Nanobody edits at an Endonuclease VII interface

The target is an Endonuclease VII protein, possibly a single domain of it. The binder, a nanobody (VHH), sits at the end of one target helix and along the loops that follow.

Target sequence: MSQLNRKQYKKEWQLKHRYGITYAQYLELIAKSNSRCNICDKVLVPQSRNTQETVCIDHCHETGAIRGILCNRCNIAIGILGDNHERLKRALAYLEKPYEIIN

Starting nanobody: DVQLQESGGGSVQAGGSLTLSCTASGLTFGYINIGWYRQAPGKERELIATISRSGTAYYKDSVQGRFIITRDNTGDNTKSTVTLQMNRLKPEDTAVYYCNTVDFFTGRDTWGQGTRVTVSS

The two are predicted to dock like this:
């Protein structure tokens, strides 16, 4: 109980100052995805110190709008592709090209 | 330990309705959300609706307006019944339906065994 209250208080401050949202709004993001990454469905643990399980709040860097929650790997992957809709479309198109497997 | 059990699956004609139930027991404080998933033959399991302990619901676009999720908790919050009312059913709603919950603090992931829904044209 006291440990939860301290972690919640720190999180509320961080959420307000970094994202402009309340703790209730944060819980709504988590509820919407059933505690899973919005891309890969990996279970996320908000209180974990393990970076493989932590919640990353994803937002559009152009508008500031919150898009959802991601695991660390998906968050990094989007960033590496430049958080760019057109580049992601091209990557998908590349993967959908027919090809010949030679064994 | 948390246990989930689905019921209410069956066969129905397109346009019909079914009500699924998920009974949850052994819930501790960290099990805030319960979600309904479905898995159609040859497809990945997909989240279609979630509901919080307070009753706030979220839906996937494909079921929005047709499905209604509700939740009834015991006074000590160790048990819940989550209901999925499925209306205006379509053949593409044919799947095995599962409920799921995750412990907010530990990440412990609990699934029911599933209930089959078949919608015939």

The site comprises the target's helical Leu27, Glu28 and Ile30 through Ser33, together with loop residues Asn34, Ser35, Arg36, Val43 and Val45 through Gln47. Numbering is sequential along each chain and follows no antibody scheme. Nothing here is measured: structures and binding effects alike are a prediction model's presumably sensible estimates. Each variant edits the nanobody and is compared with the working design, the best one up to that point.

1. Phe104 to Arg and Phe105 to Ile alter CDR3, where Phe104 rests against the target's Leu27, Ile30, Pro46 and Gln47, and Phe105 against Gln47. The pair is predicted to be severely damaging. No reliable binding pose emerges. A charge probably suits this mostly nonpolar patch poorly, though either edit could be responsible.

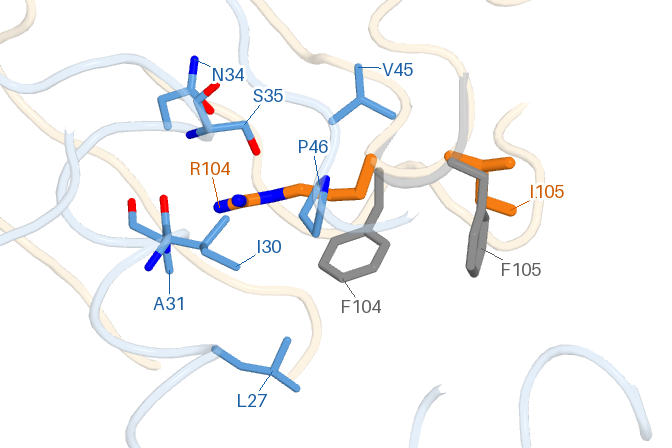
Phe104 to Arg and Phe105 to Ile overlaid on the earlier pose, with old side chains gray, new ones orange and target residues, including Leu27, Ile30 and Pro46, blue. Here and below, any dashes link polar atoms that lie close in one sampled model; the text goes by what most predictions agree on, which may be fewer bonds.

2. Asn33 to Phe in CDR1 comes with Asp109 to Tyr in CDR3. Asn33 touches target Ala31, while Asp109 forms a salt bridge with target Arg36 and lies against Val43. Predicted affinity is far lower, and the nanobody's placement becomes uncertain. Losing the charge pair and crowding the helix are both plausible causes.

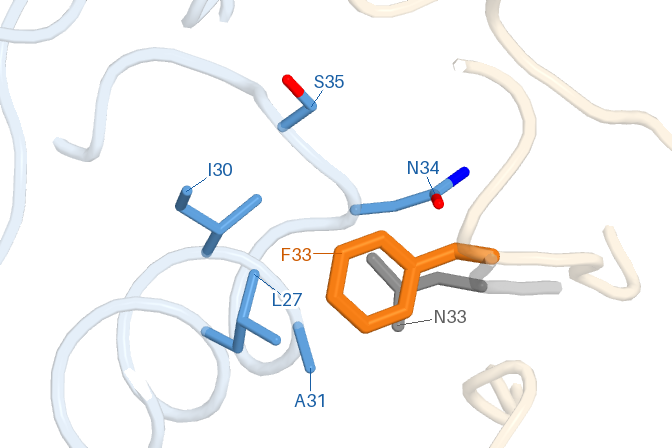
Asn33 to Phe near target Ile30, Ala31 and Ser35.

3. Phe29 to Ala changes a CDR1 residue with no consistent target contact. Alongside it, Thr50 to Ile changes a CDR2 residue that hydrogen-bonds to the backbone of target Ala31 and touches Asn34. Together they are predicted to be very damaging. The complex is poorly defined, possibly because that hydrogen bond is lost.

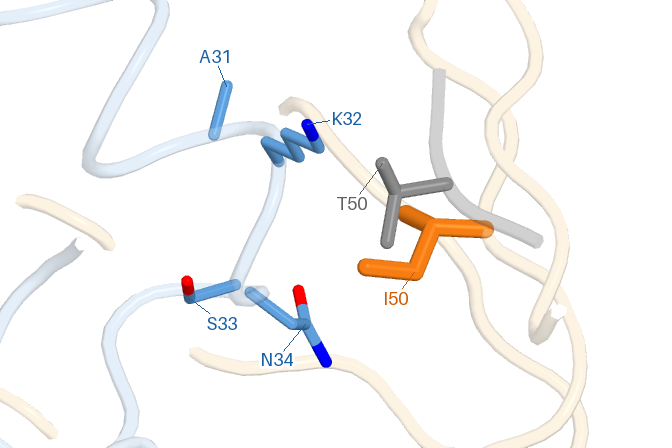
Thr50 to Ile beside target Ala31 through Asn34.

4. Asp109 to Pro alone replaces the partner of target Arg36 and Val43. Predicted affinity is much lower, with no dependable pose. Proline cannot pair with arginine's positive charge and also restricts the backbone, so both the lost salt bridge and a reshaped CDR3 may contribute.

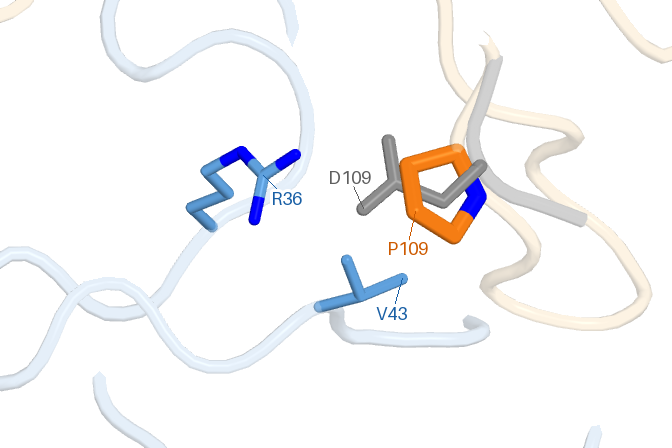
Asp109 to Pro overlaid on the earlier pose, with target Arg36 and Val43.

5. Thr50 to Ile now stands alone, at the contact with target Ala31 and Asn34. It is predicted to be strongly damaging, and the binding geometry is unresolved. Isoleucine is branched like threonine but larger and without a hydroxyl, suggesting that the helix end favors a small hydrogen-bond donor. This edit is enough to account for variant 3.

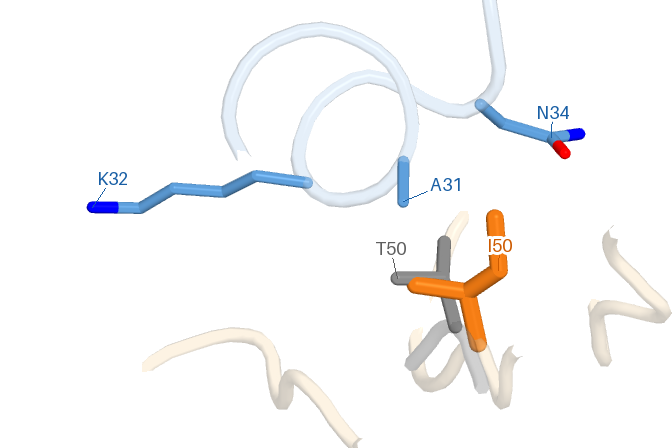
Thr50 to Ile with target Ala31, Lys32 and Asn34.

6. Asn33 to Tyr is paired with Tyr58 to Glu in CDR2. Both original residues touch target Ala31, and Tyr58 also covers Glu28 and Lys32. The variant has far lower predicted affinity and no convincing placement. The new glutamate may repel target Glu28, or a ring at binder position 33 may not fit.

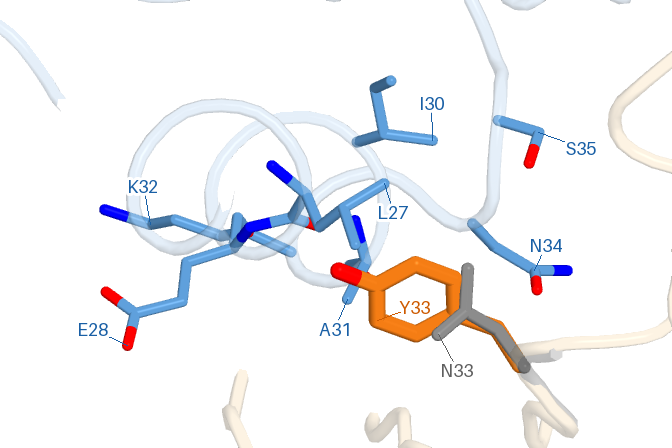
Asn33 to Tyr overlaid on the earlier pose, near target Glu28, Ala31 and Ser35.

7. Ile34 to Thr in CDR1 accompanies Gly107 to Ser in CDR3. Ile34 grazes target Asn34, and Gly107 grazes target Val43 and Val45. The combination is predicted to be highly damaging. No trustworthy pose remains, and such light original contacts do not explain the size of the loss.

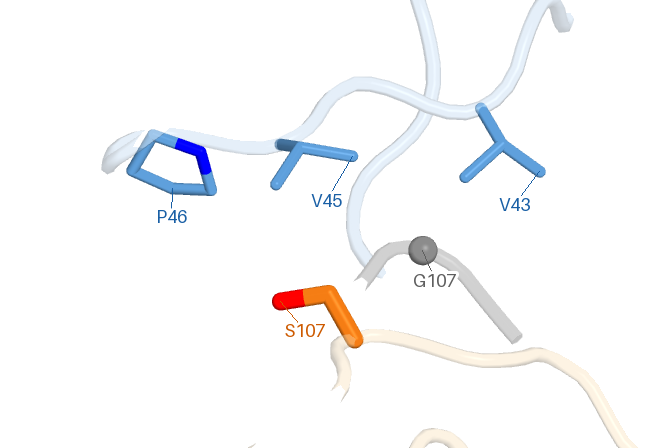
Gly107 to Ser overlaid on the earlier pose, with target Val43, Val45 and Pro46.

8. Gly107 to Phe and Asp109 to Phe replace the glycine near target Val43 and Val45 and the aspartate paired with target Arg36. Predicted affinity is much lower. The nanobody finds no clear position. Although rings can pack well on valines, these remove a salt bridge and may overfill the space.

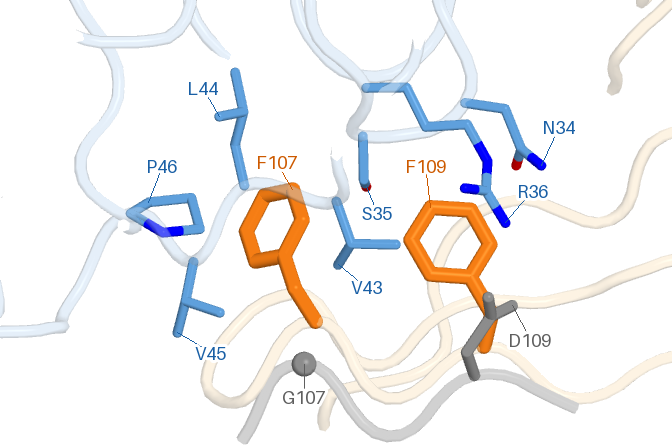
Gly107 to Phe and Asp109 to Phe overlaid on the earlier pose, near target Arg36, Val43 and Val45.

9. Thr50 to Tyr and Phe105 to Tyr change, respectively, the contact with target Ala31 and Asn34 and the contact with target Gln47. These edits are predicted to be severely damaging, leaving the pose in doubt. At position 50, tyrosine probably holds its hydroxyl too far out to replace threonine's, although that edit is not isolated here.

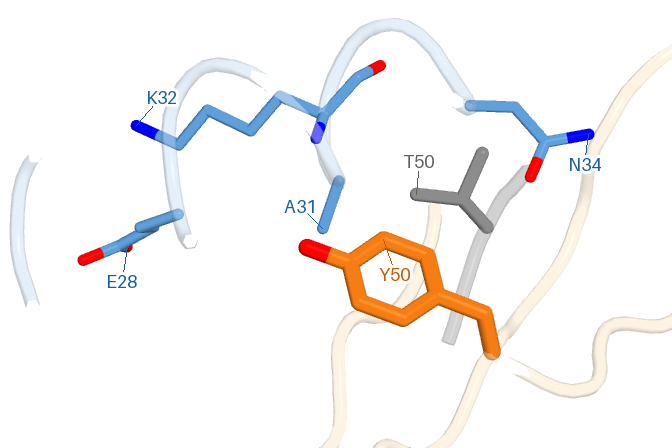
Thr50 to Tyr beside target Glu28, Ala31, Lys32 and Asn34.

10. Phe29 to Ser replaces the CDR1 ring that has no regular partner on the target. The edit is predicted to be advantageous and enters the working design. Serine makes no lasting contact either, so the interface does not explain the gain; an effect on CDR1 shape is possible.

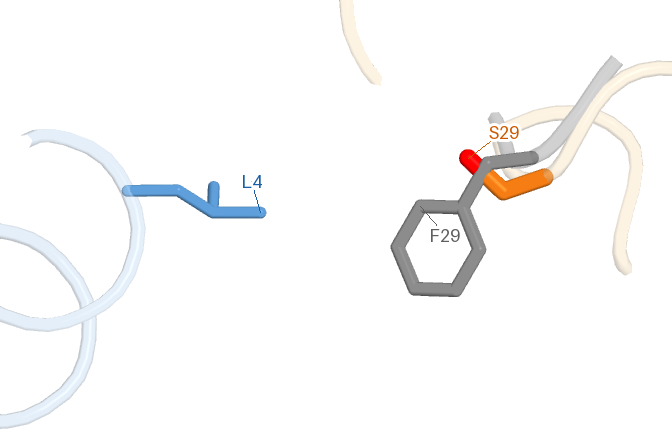
Phe29 to Ser, shown with target Leu4.

11. Tyr58 to Ala comes with Gly107 to Arg. In the working design, Tyr58 lies on target Ala31 and Lys32, while Gly107 skims target Val43 and Val45. Predicted affinity is far lower, and no reliable complex forms in the model. Lost packing on the helix, added bulk by the valines, or both may be responsible.

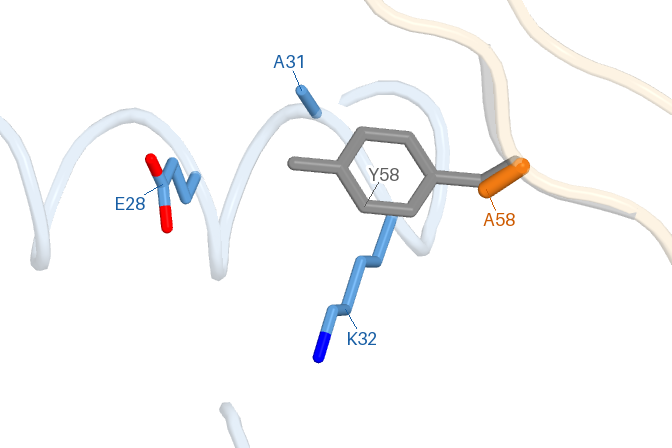
Tyr58 to Ala overlaid on the earlier pose, with target Glu28, Ala31 and Lys32.

12. Thr106 to Trp enlarges a CDR3 residue that only brushes target Val45. Predicted affinity is lower, so threonine stays. Tryptophan makes the same marginal contact, apparently adding size without useful packing, but the contacts give no clear cause for the decline.

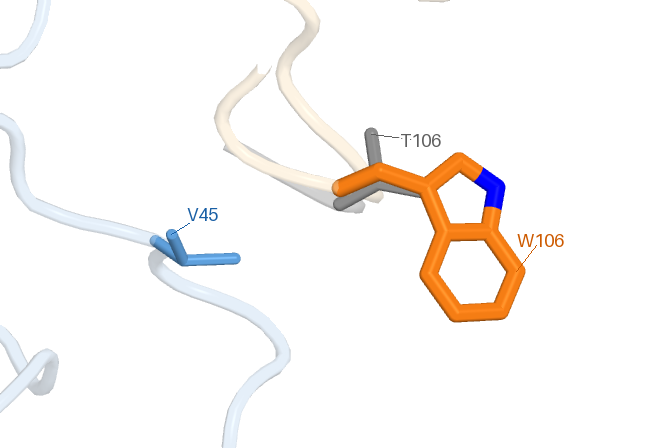
Thr106 to Trp near target Val45.

13. Tyr58 to Asp is combined with Asn100 to His in CDR3. Tyr58 rests on target Ala31 and Lys32, and Asn100 hydrogen-bonds to target Asn34 and Arg36. The pair is predicted to be very damaging, with an unsettled pose. Aspartate lacks the ring's packing surface, and histidine may not reproduce asparagine's bonding geometry.

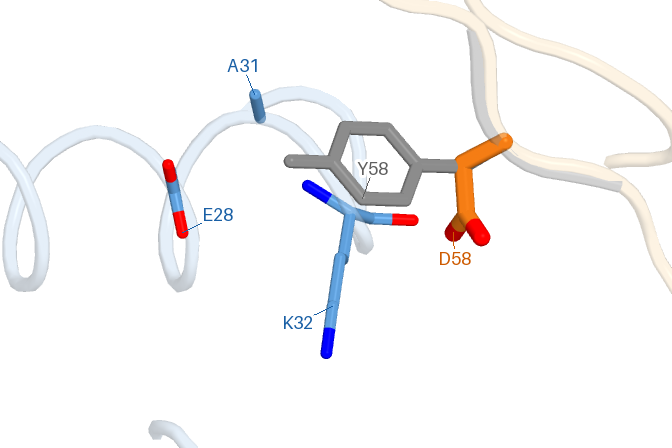
Tyr58 to Asp overlaid on the earlier pose, with target Glu28, Ala31 and Lys32.

14. Arg53 to Val in CDR2 accompanies Phe105 to Tyr. Arg53 has no persistent target contact, and Phe105 now lies against target Leu4. Predicted affinity is higher, and both edits are carried forward. Tyr105 packs against target Gln47, while Val53 still has no regular partner. A more polar ring may suit glutamine, but neither edit can be credited alone. The result also points toward Thr50 to Tyr as the problem in variant 9.

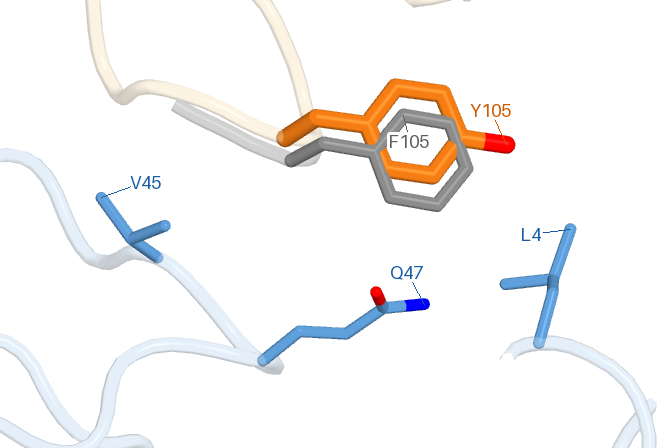
Phe105 to Tyr with target Leu4, Val45 and Gln47.

15. Ile34 to Thr, by itself, changes the residue lightly touching target Asn34. It is predicted to be advantageous and joins the working design. Thr34 makes a backbone hydrogen bond with target Asn34. Binder Thr50 gains packing on target Lys32 and a hydrogen bond to its backbone, and binder Ser52 bonds to target Glu28. Meanwhile, binder Tyr58 and Val102 lose their contacts with target Ala31 and Val43, respectively. The smaller residue may let the nanobody settle into a better polar fit. This casts suspicion on Gly107 to Ser in variant 7, though the background differs.

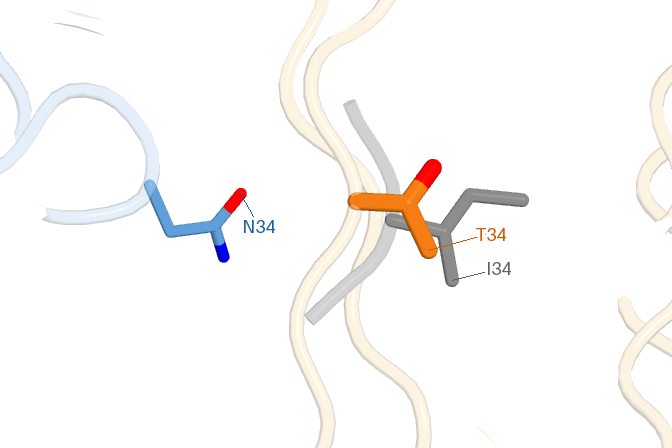
Ile34 to Thr beside target Asn34.

16. Gly107 to Gln adds a side chain where glycine only skirts target Val43 and Val45. Predicted affinity is much lower, and the edit is dropped. Gln107 packs against Val45, but binder Thr34 loses its bond to target Asn34, and binder Thr50 loses both contacts with target Lys32. A side chain here may shift the nanobody or disturb a turn that needs glycine.

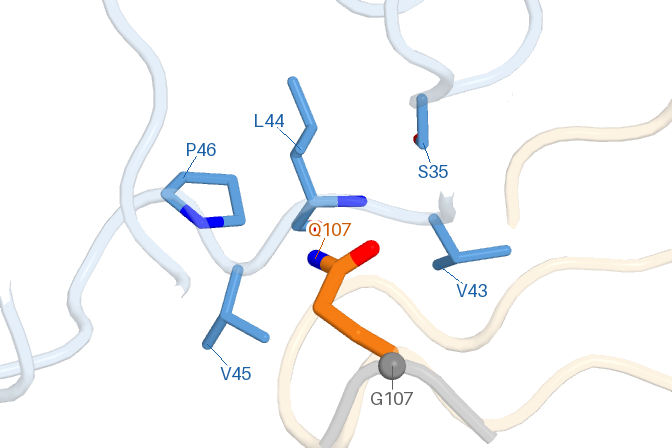
Gly107 to Gln near target Val43, Val45 and Pro46.

The best design overall is variant 15, carrying Phe29 to Ser, Ile34 to Thr, Arg53 to Val and Phe105 to Tyr. Its predicted affinity is far higher than the starting nanobody's, and its interface is modelled with moderate confidence.

Final nanobody: DVQLQESGGGSVQAGGSLTLSCTASGLTSGYINTGWYRQAPGKERELIATISVSGTAYYKDSVQGRFIITRDNTGDNTKSTVTLQMNRLKPEDTAVYYCNTVDFYTGRDTWGQGTRVTVSS

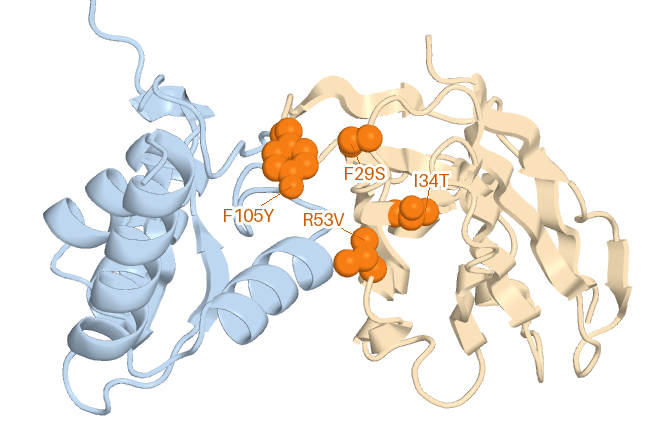
The final complex, with the target pale blue, the binder pale orange and side chains that differ from the start as orange spheres.

The predictions favor a polar core around target Asn34 and Arg36. Binder Tyr37 and Asn100 hydrogen-bond to both, Asp109 supplies a negative charge for Arg36, and Thr34 adds a backbone bond to Asn34. At the helix end, the small hydroxyl-bearing Thr50 reaches the backbone of target Ala31 and Lys32, while binder Ser52, Ser54 and Tyr58 offer hydrogen bonds to target Glu28. Aromatic rings flank this core: Tyr58 on target Lys32, Phe104 on target Leu27, Ile30 and Pro46, and Tyr105 on target Gln47.

Single edits give the clearest predicted support for Ser29, Thr34, Thr50, Gly107 and Asp109 in the binder. The case for keeping Asn33, Tyr58, Asn100 and Phe104 rests on paired edits and modelled contacts. The predictions favor avoiding larger residues at position 50, tryptophan at 106, added side chains at 107 and loss of the acid at 109.